Nanobody edits against a PIN domain-containing protein

The target, a PIN domain-containing protein: MKLLLDTHLLLWVAADHPALPDEARAVIEDEDNQLYSSVASMWELVIKSSLGRDDFQVDARVLRRSLIDAGYEELSIESQHAFEVATLPALHRDPFDRLLVGQAISEGIVLLTHDDQIKPYDFAPVRYV

The starting nanobody: QVQLVESGGGMVQPGGSLRLSCAASGFTFSDAFMSWVRRAPGKGPEWVSYIDNIGNRTIYADSVKGRFTISRDNAKNTLYLQMNSLKPEDTALYYCARTVLTRHGYKIYWGQGTQVTVSS

Structure prediction before any mutation:
């Protein structure tokens, strides 16, 4: 299965963070899954880290290198991803989360998340863990 | 090639303090997420604390919160654990640990450990 991890899952996975849910860990360890990270998550990390967000105090370059070296596929941002965001209902306001949902829809990849605010996108390929 | 060497353990009375150190080599220390793990006699490994690569985010096991402080000095390639208000249940072999993400899991690098003994 092709899985796109949201930004917090990427941070937790790379750090082997205690907050990583057991179900997310099992999915990441399953050899049949192909794991993706989005450039949108790297952008989110840079911005929110510069704003002093405690949960984003990780060097984006280090995170990206760890993910690439571990065999994660990097998903670029394309115009069709941005266009797909315009079709999303106004369920929440985080532009990075909305872009990740738009990418998942546009690419036919399942977005893996622990964020309750993404759950309502039940028309999109989203898996809550 | 990865080497982690813990030091600073010893015997202390309850309520005492110790500072553990971990000298790191064979990898870019400033890029690594680091942890302290302890193993009490007859028990498996217990995670104690975590610190990110730049030292901004720290996390503690509930059993040590408010008593232990993890820190790092990236210029010296050294990880620290300041342990205050030590209790007999803190008696353990303490390991510095580096966890590296792999394709389908993690590889964990350990040092030899340093013994901490808390008894009257």
């Amino acid at each position: 299965m092709k899985l796109l991890l949201d930004t917090h899952l990427l941070l937790w996975v790379a750090a082997d963070h205690p907050a990583l849910p057991d179900e997310a860990r099992a999915v990441i360890e399953d050899e049949d899954n192909q794991l993706y990270s989005s450039v949108a998550s790297m952008w989110e990390l840079v911005i929110k880290s510069s704003l002093g967000r405690d949960d984003f105090q990780v060097d984006a370059r280090v995170l990206r290198r760890s993910l690439i070296d571990a065999g994660y596929e990097e998903l670029s941002i394309e115009s069709q991803h941005a266009f797909e965001v315009a079709t999303l209902p106004a369920l929440h306001r985080d532009p990075f989360d909305r872009l990740l949902v738009g990418q998942a829809i546009s690419e036919g990849i399942v977005l893996l998340t622990h964020d309750d605010q993404i759950k309502p996108y039940d028309f999109a390929p989203v898996r809550y863990v | 090639q990865v080497q982690l060497v813990e030091s600073g353990g010893g015997m202390v009375q309850p309520g005492g303090s110790l500072r553990l150190s971990c000298a790191a080599s064979g990898f870019t220390f400033s890029d690594a997420f680091m942890s302290w793990v302890r193993r009490a006699p007859g028990k498996g490994p217990e995670w104690v604390s975590y610190i990110d690569n730049i030292g901004n985010r720290t996390i503690y096991a509930d059993s040590v919160k408010g008593r232990f402080t993890i820190s790092r000095d990236n210029a010296k390639n050294t990880l620290y654990l300041q342990m205050n208000s030590l209790k007999p249940e803190d008696t353990a072999l303490y390991y510095c640990a580096r966890t590296v993400l792999t394709r389908h899991g993690y590889k964990i690098y350990w040092g030899q450990g340093t013994q901490v003994t808390v008894s009257s």

The site combined nonpolar target residues (V13, A14, A15, P18, V58, V62, A70) with acidic loops around D16, E31 and D59. Numbering runs sequentially along each chain, not by an antibody scheme. Every structure and binding outcome came from prediction, not measurement.

1. Y50F and H104F changed binder residues in CDR2 and CDR3 that had rested on target A15 and H17, and on E31, respectively. Predicted affinity rose, and this variant became the working design. F50 kept only A15, F104 stayed on E31, and binder N53 gained a hydrogen bond to target D59. Neither edit could be credited alone.

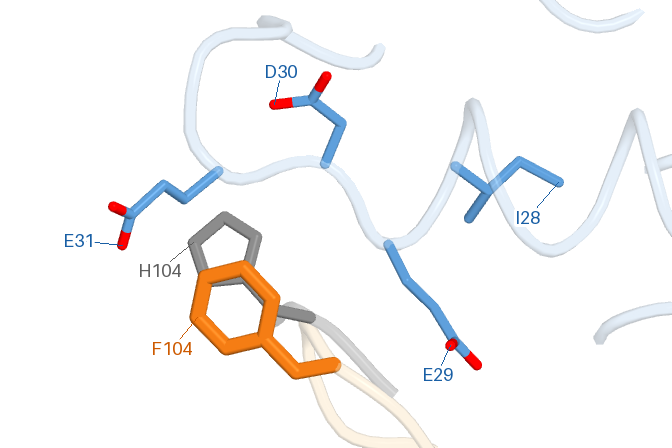
H104F near target I28 to E31, with the old side chain gray, the new one orange and target residues blue. These views use one predicted model apiece and draw its polar contacts as dashes; the text counts only contacts that most of the models share.

2. R103K replaced a CDR3 arginine that hydrogen-bonded to the target backbone at I28, D30 and N33 and lay against L35. The edit rendered the binder far less potent in prediction, with no reliable pose. Lysine kept the charge but probably could not bridge those backbone groups as the broad guanidinium had.

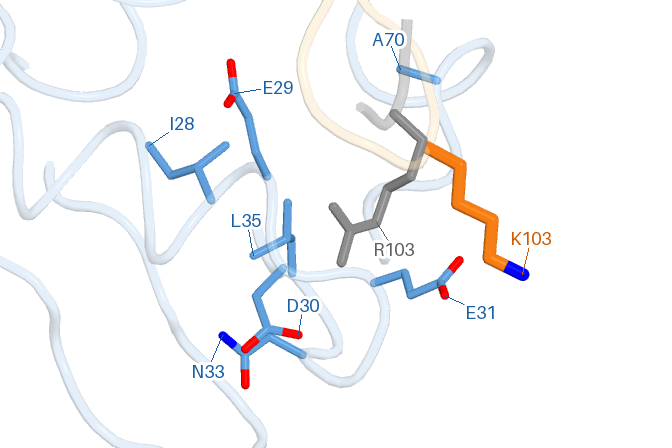
R103K beside target I28, D30, N33 and L35.

3. L101V shortened a CDR3 leucine touching target V13 and A70, while Y106F removed the hydroxyl from a tyrosine bonded to the V13 backbone. The variant was expected to bind far less tightly than the working design, and could not be placed with confidence. Lost nonpolar reach, the missing hydrogen bond or both may have been responsible.

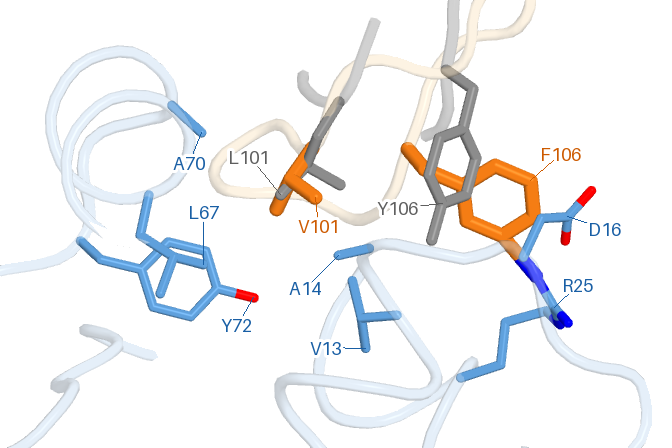
L101V and Y106F near target V13, D16 and A70.

4. F50Y restored tyrosine beside target A15, and N53A removed an amide that bonded to target D59 and touched V62. Modelled affinity fell sharply, leaving no dependable complex. The starting design had accommodated Y50, which cast suspicion on N53A, although that edit was not isolated.

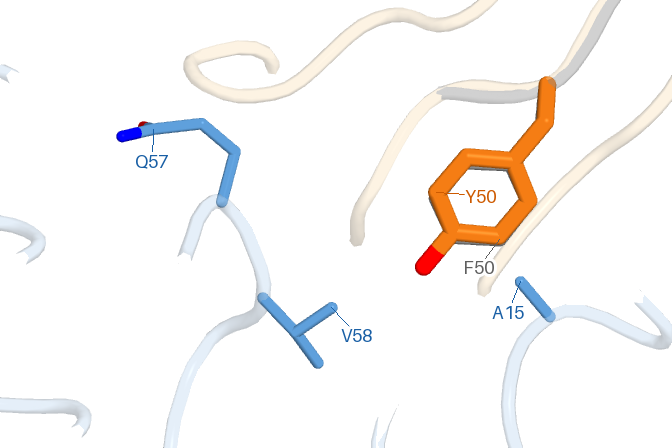
F50Y laid onto the earlier pose, near target A15, Q57 and V58.

5. R57S changed a CDR2 residue lying on target Q57, and F104R replaced the ring on target E31. The pair left predicted potency about the same and was not kept. Binder S57 bonded to the target Q57 backbone, and R104 formed a salt bridge with E31. These polar contacts may only have repaid the cost of shedding water.

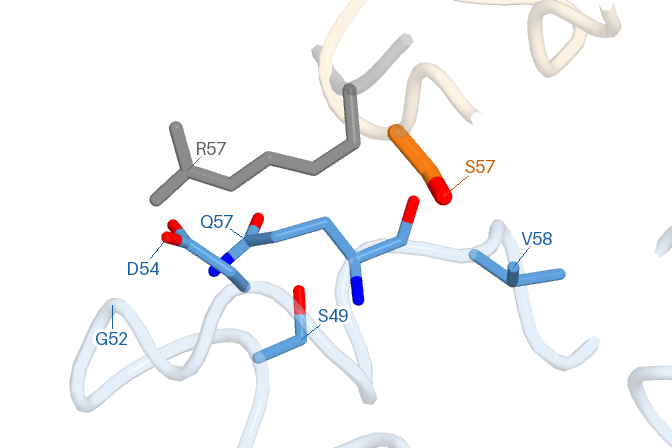
R57S near target D54, Q57 and V58.

6. F50G deleted the side chain resting on target A15. The variant was predicted to bind much more weakly than the working design, and no credible pose emerged. Glycine probably left a gap and loosened the binder strand.

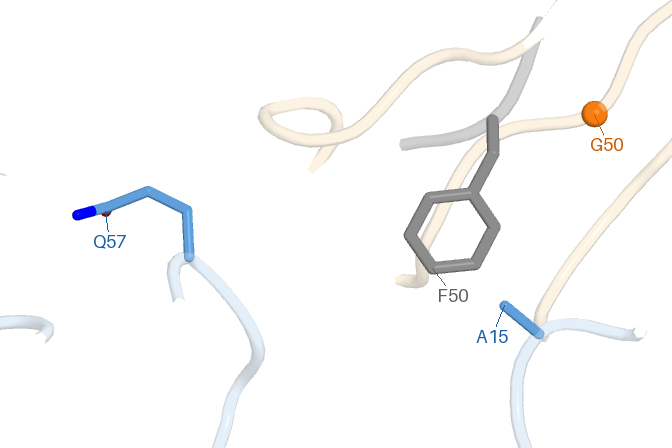
F50G beside target A15 and Q57.

7. F104H alone returned histidine to the position against target E31. Computed affinity fell. H104 still touched E31, but binder R103 lost its hold on target I28, D30 and L35 while gaining a backbone bond to A70. In this background, phenylalanine may have helped to seat the neighbouring arginine.

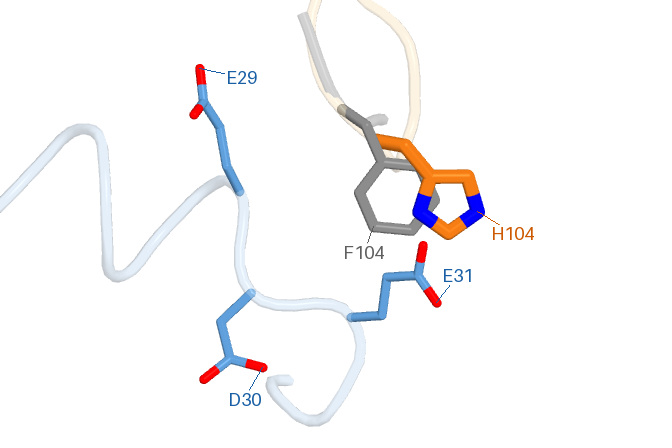
F104H near target E29, D30 and E31.

8. T99S trimmed a CDR3 residue that had no lasting contact with the target. The edit made the binder more potent in prediction and was carried forward. S99 only grazed target D16, binder D31 gained contact with target V62, and binder N53 lost its bond to D59. These contacts did not explain the gain.

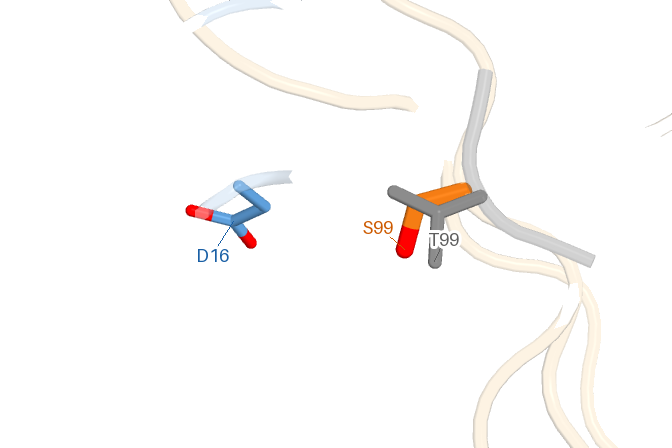
T99S beside target D16.

9. D52N neutralised a CDR2 residue that brushed target Q57 and V58, and Y106H replaced the tyrosine on target V13 and D16. The variant was expected to bind less tightly than the working design. N52 bonded to the target Q57 backbone, while H106 kept the V13 backbone bond but no longer nestled against that valine. The smaller ring may have covered it less well, though either edit could have been responsible.

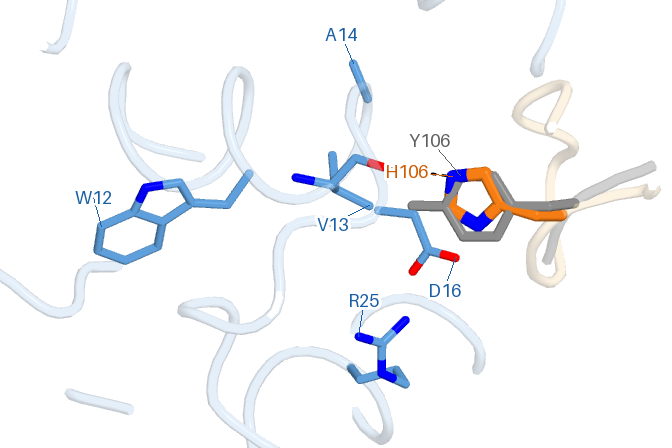
Y106H near target W12, V13 and D16.

10. L101F enlarged the leucine seated among target V13, A70 and Y72. Predicted affinity dropped steeply, and the binder's placement became uncertain. The rigid ring was probably a poor fit for this nonpolar niche.

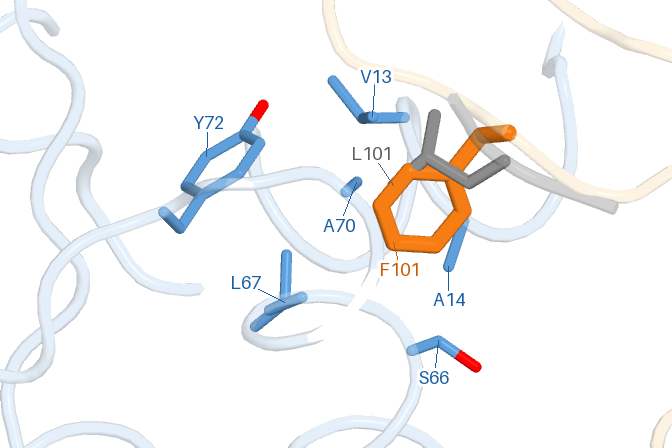
L101F among target V13, L67, A70 and Y72.

11. F33Y added a hydroxyl to the CDR1 ring on target A14 and V58, and R57Q replaced an arginine then touching target D55. The pair raised modelled potency, and both edits joined the working design. The pose shifted: Y33 lay on target A15 and V58, binder Q57 bonded to target H17, and binder F50 and I59 reached target P18. Closer coverage of that loop may have helped, but the edits were not separated.

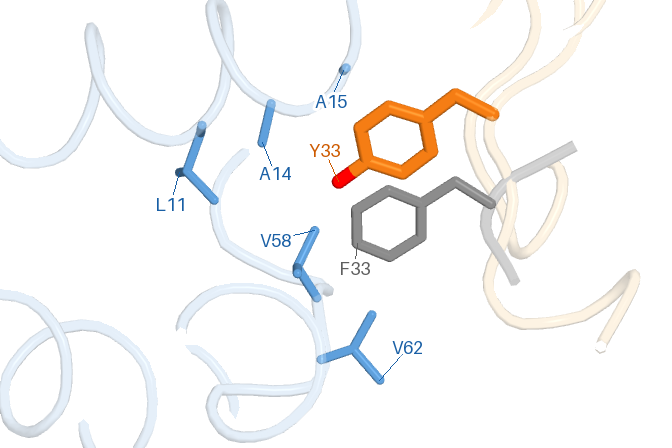
F33Y near target A14, A15 and V58.

12. Y33K replaced the ring on target A15 and V58, and N53R lengthened a residue only skimming target Q57 and V58. The variant was predicted to bind far more weakly, with no trustworthy pose. Two long, charged side chains probably suited this largely nonpolar patch poorly, despite the acidic residues nearby.

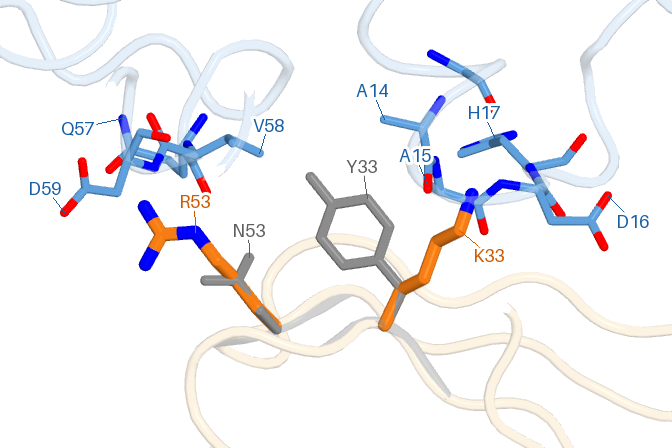
Y33K and N53R laid onto the earlier pose, near target A15, Q57, V58 and D59.

13. T102E changed a CDR3 residue in faint contact with target A70, and F104H exchanged the ring on target E31. Computed affinity stayed about level, and neither edit was kept. Both positions retained their contacts, which did not explain why the earlier cost of F104H was absent here.

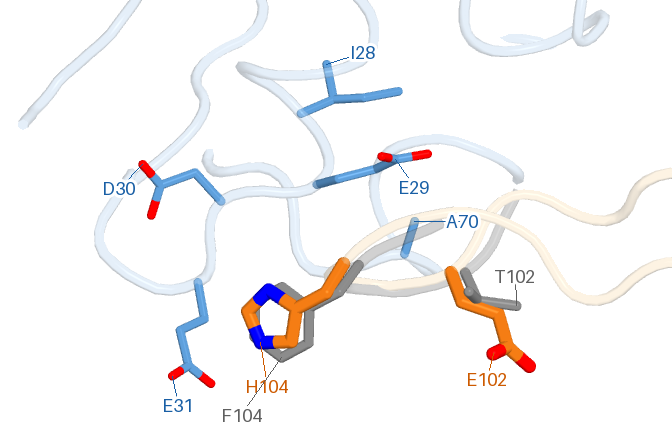
T102E and F104H near target E31 and A70.

14. F50N put a small amide in place of the ring spanning target A15, H17 and P18. The edit rendered the binder more potent in prediction and was retained. In a shifted pose, N50 hydrogen-bonded to the target A15 backbone and binder N53 regained its bond to D59, while bonds to target H17 and D16 were lost. Unlike glycine, asparagine offered a side-chain hydrogen bond, which together with the shift may have outweighed the loss of the ring.

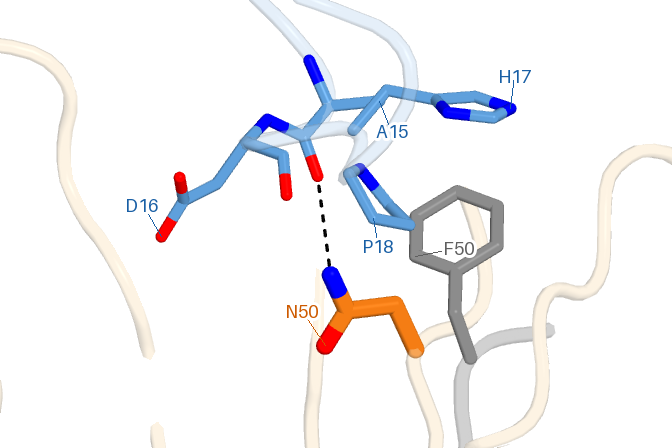
F50N beside target A15 to P18.

15. R103W replaced the arginine bonded to the target backbone at I28, D30 and N33, and G105K added a side chain where glycine had grazed target E29. The variant was expected to bind much less tightly than the working design, and gave no reliable complex. Losing the arginine's bonds was a likely cause, though lysine might also have strained CDR3.

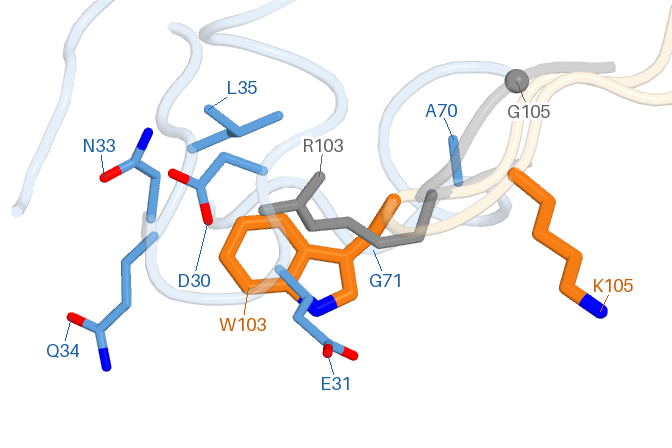
R103W and G105K near target D30, N33 and L35.

16. I54S removed a nonpolar CDR2 side chain from target V58 and D59, and R103Y replaced the same backbone-binding arginine. Modelled affinity fell far below that of the working design, and the pose was unresolved. Tyrosine probably could not reproduce the arginine's bonds, but I54S may have shared the blame.

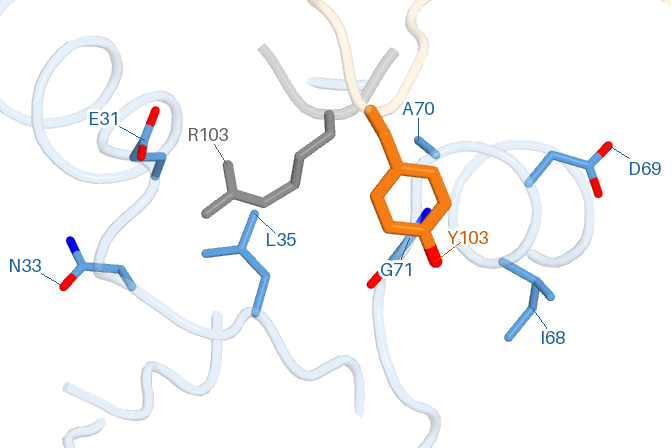
R103Y laid onto the earlier pose, near target N33, L35 and A70.

17. L101N made the residue on target V13 and A70 polar. The edit left the binder far less potent in prediction, without a convincing pose. Asparagine is close to leucine in size, so the loss suggested that the niche needed nonpolar character as well as a fitting shape.

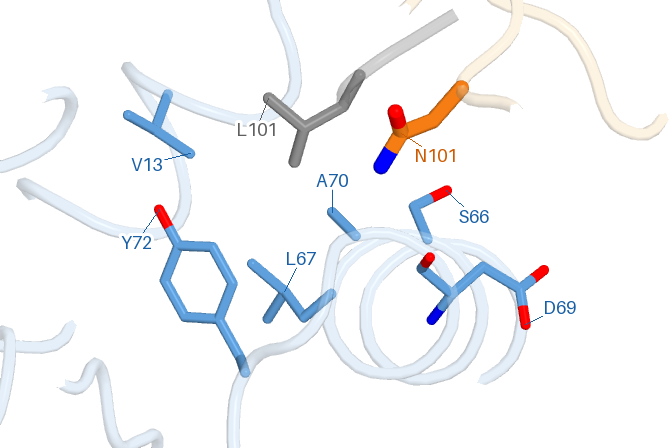
L101N laid onto the earlier pose, near target V13, A70 and Y72.

The best design was variant 14, carrying F33Y, Y50N, R57Q, T99S and H104F. Its interface was modelled with confidence, and its predicted binding was far stronger than that of the start.

Its sequence: QVQLVESGGGMVQPGGSLRLSCAASGFTFSDAYMSWVRRAPGKGPEWVSNIDNIGNQTIYADSVKGRFTISRDNAKNTLYLQMNSLKPEDTALYYCARSVLTRFGYKIYWGQGTQVTVSS

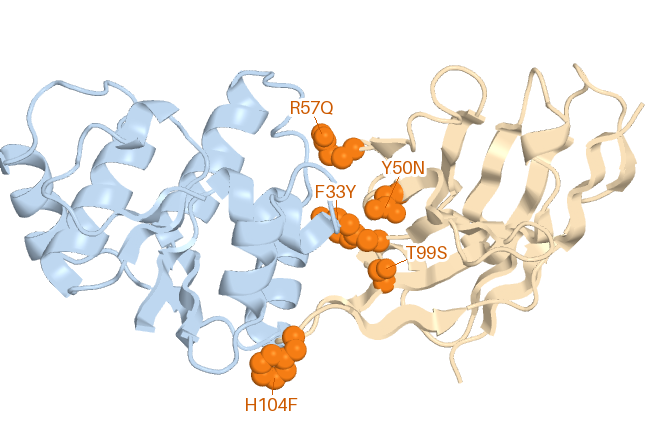
The final complex, with the target pale blue, the binder pale orange and side chains that differ from the start as orange spheres.

The predictions favored a CDR3 built on binder R103, bonding to the target backbone at I28, D30 and N33, and on L101, fitting against target V13 and A70. Y106 added a bond to the V13 backbone, although it was only ever edited in pairs. Phenylalanine at 104 was preferred to histidine when compared alone, and serine at 99 helped for no evident reason.

Elsewhere they favored an aromatic residue at binder position 33 over target A14 and A15, and neutral amides in CDR2: N50 for the target A15 backbone, N53 for D59, and binder Q57 for the backbone of target D54 and Q57. They argued against replacing R103 even with lysine, changing the size or polarity of L101, or stripping position 50 to glycine. Variants that added positive charge brought no predicted gain, despite the site's acidic loops.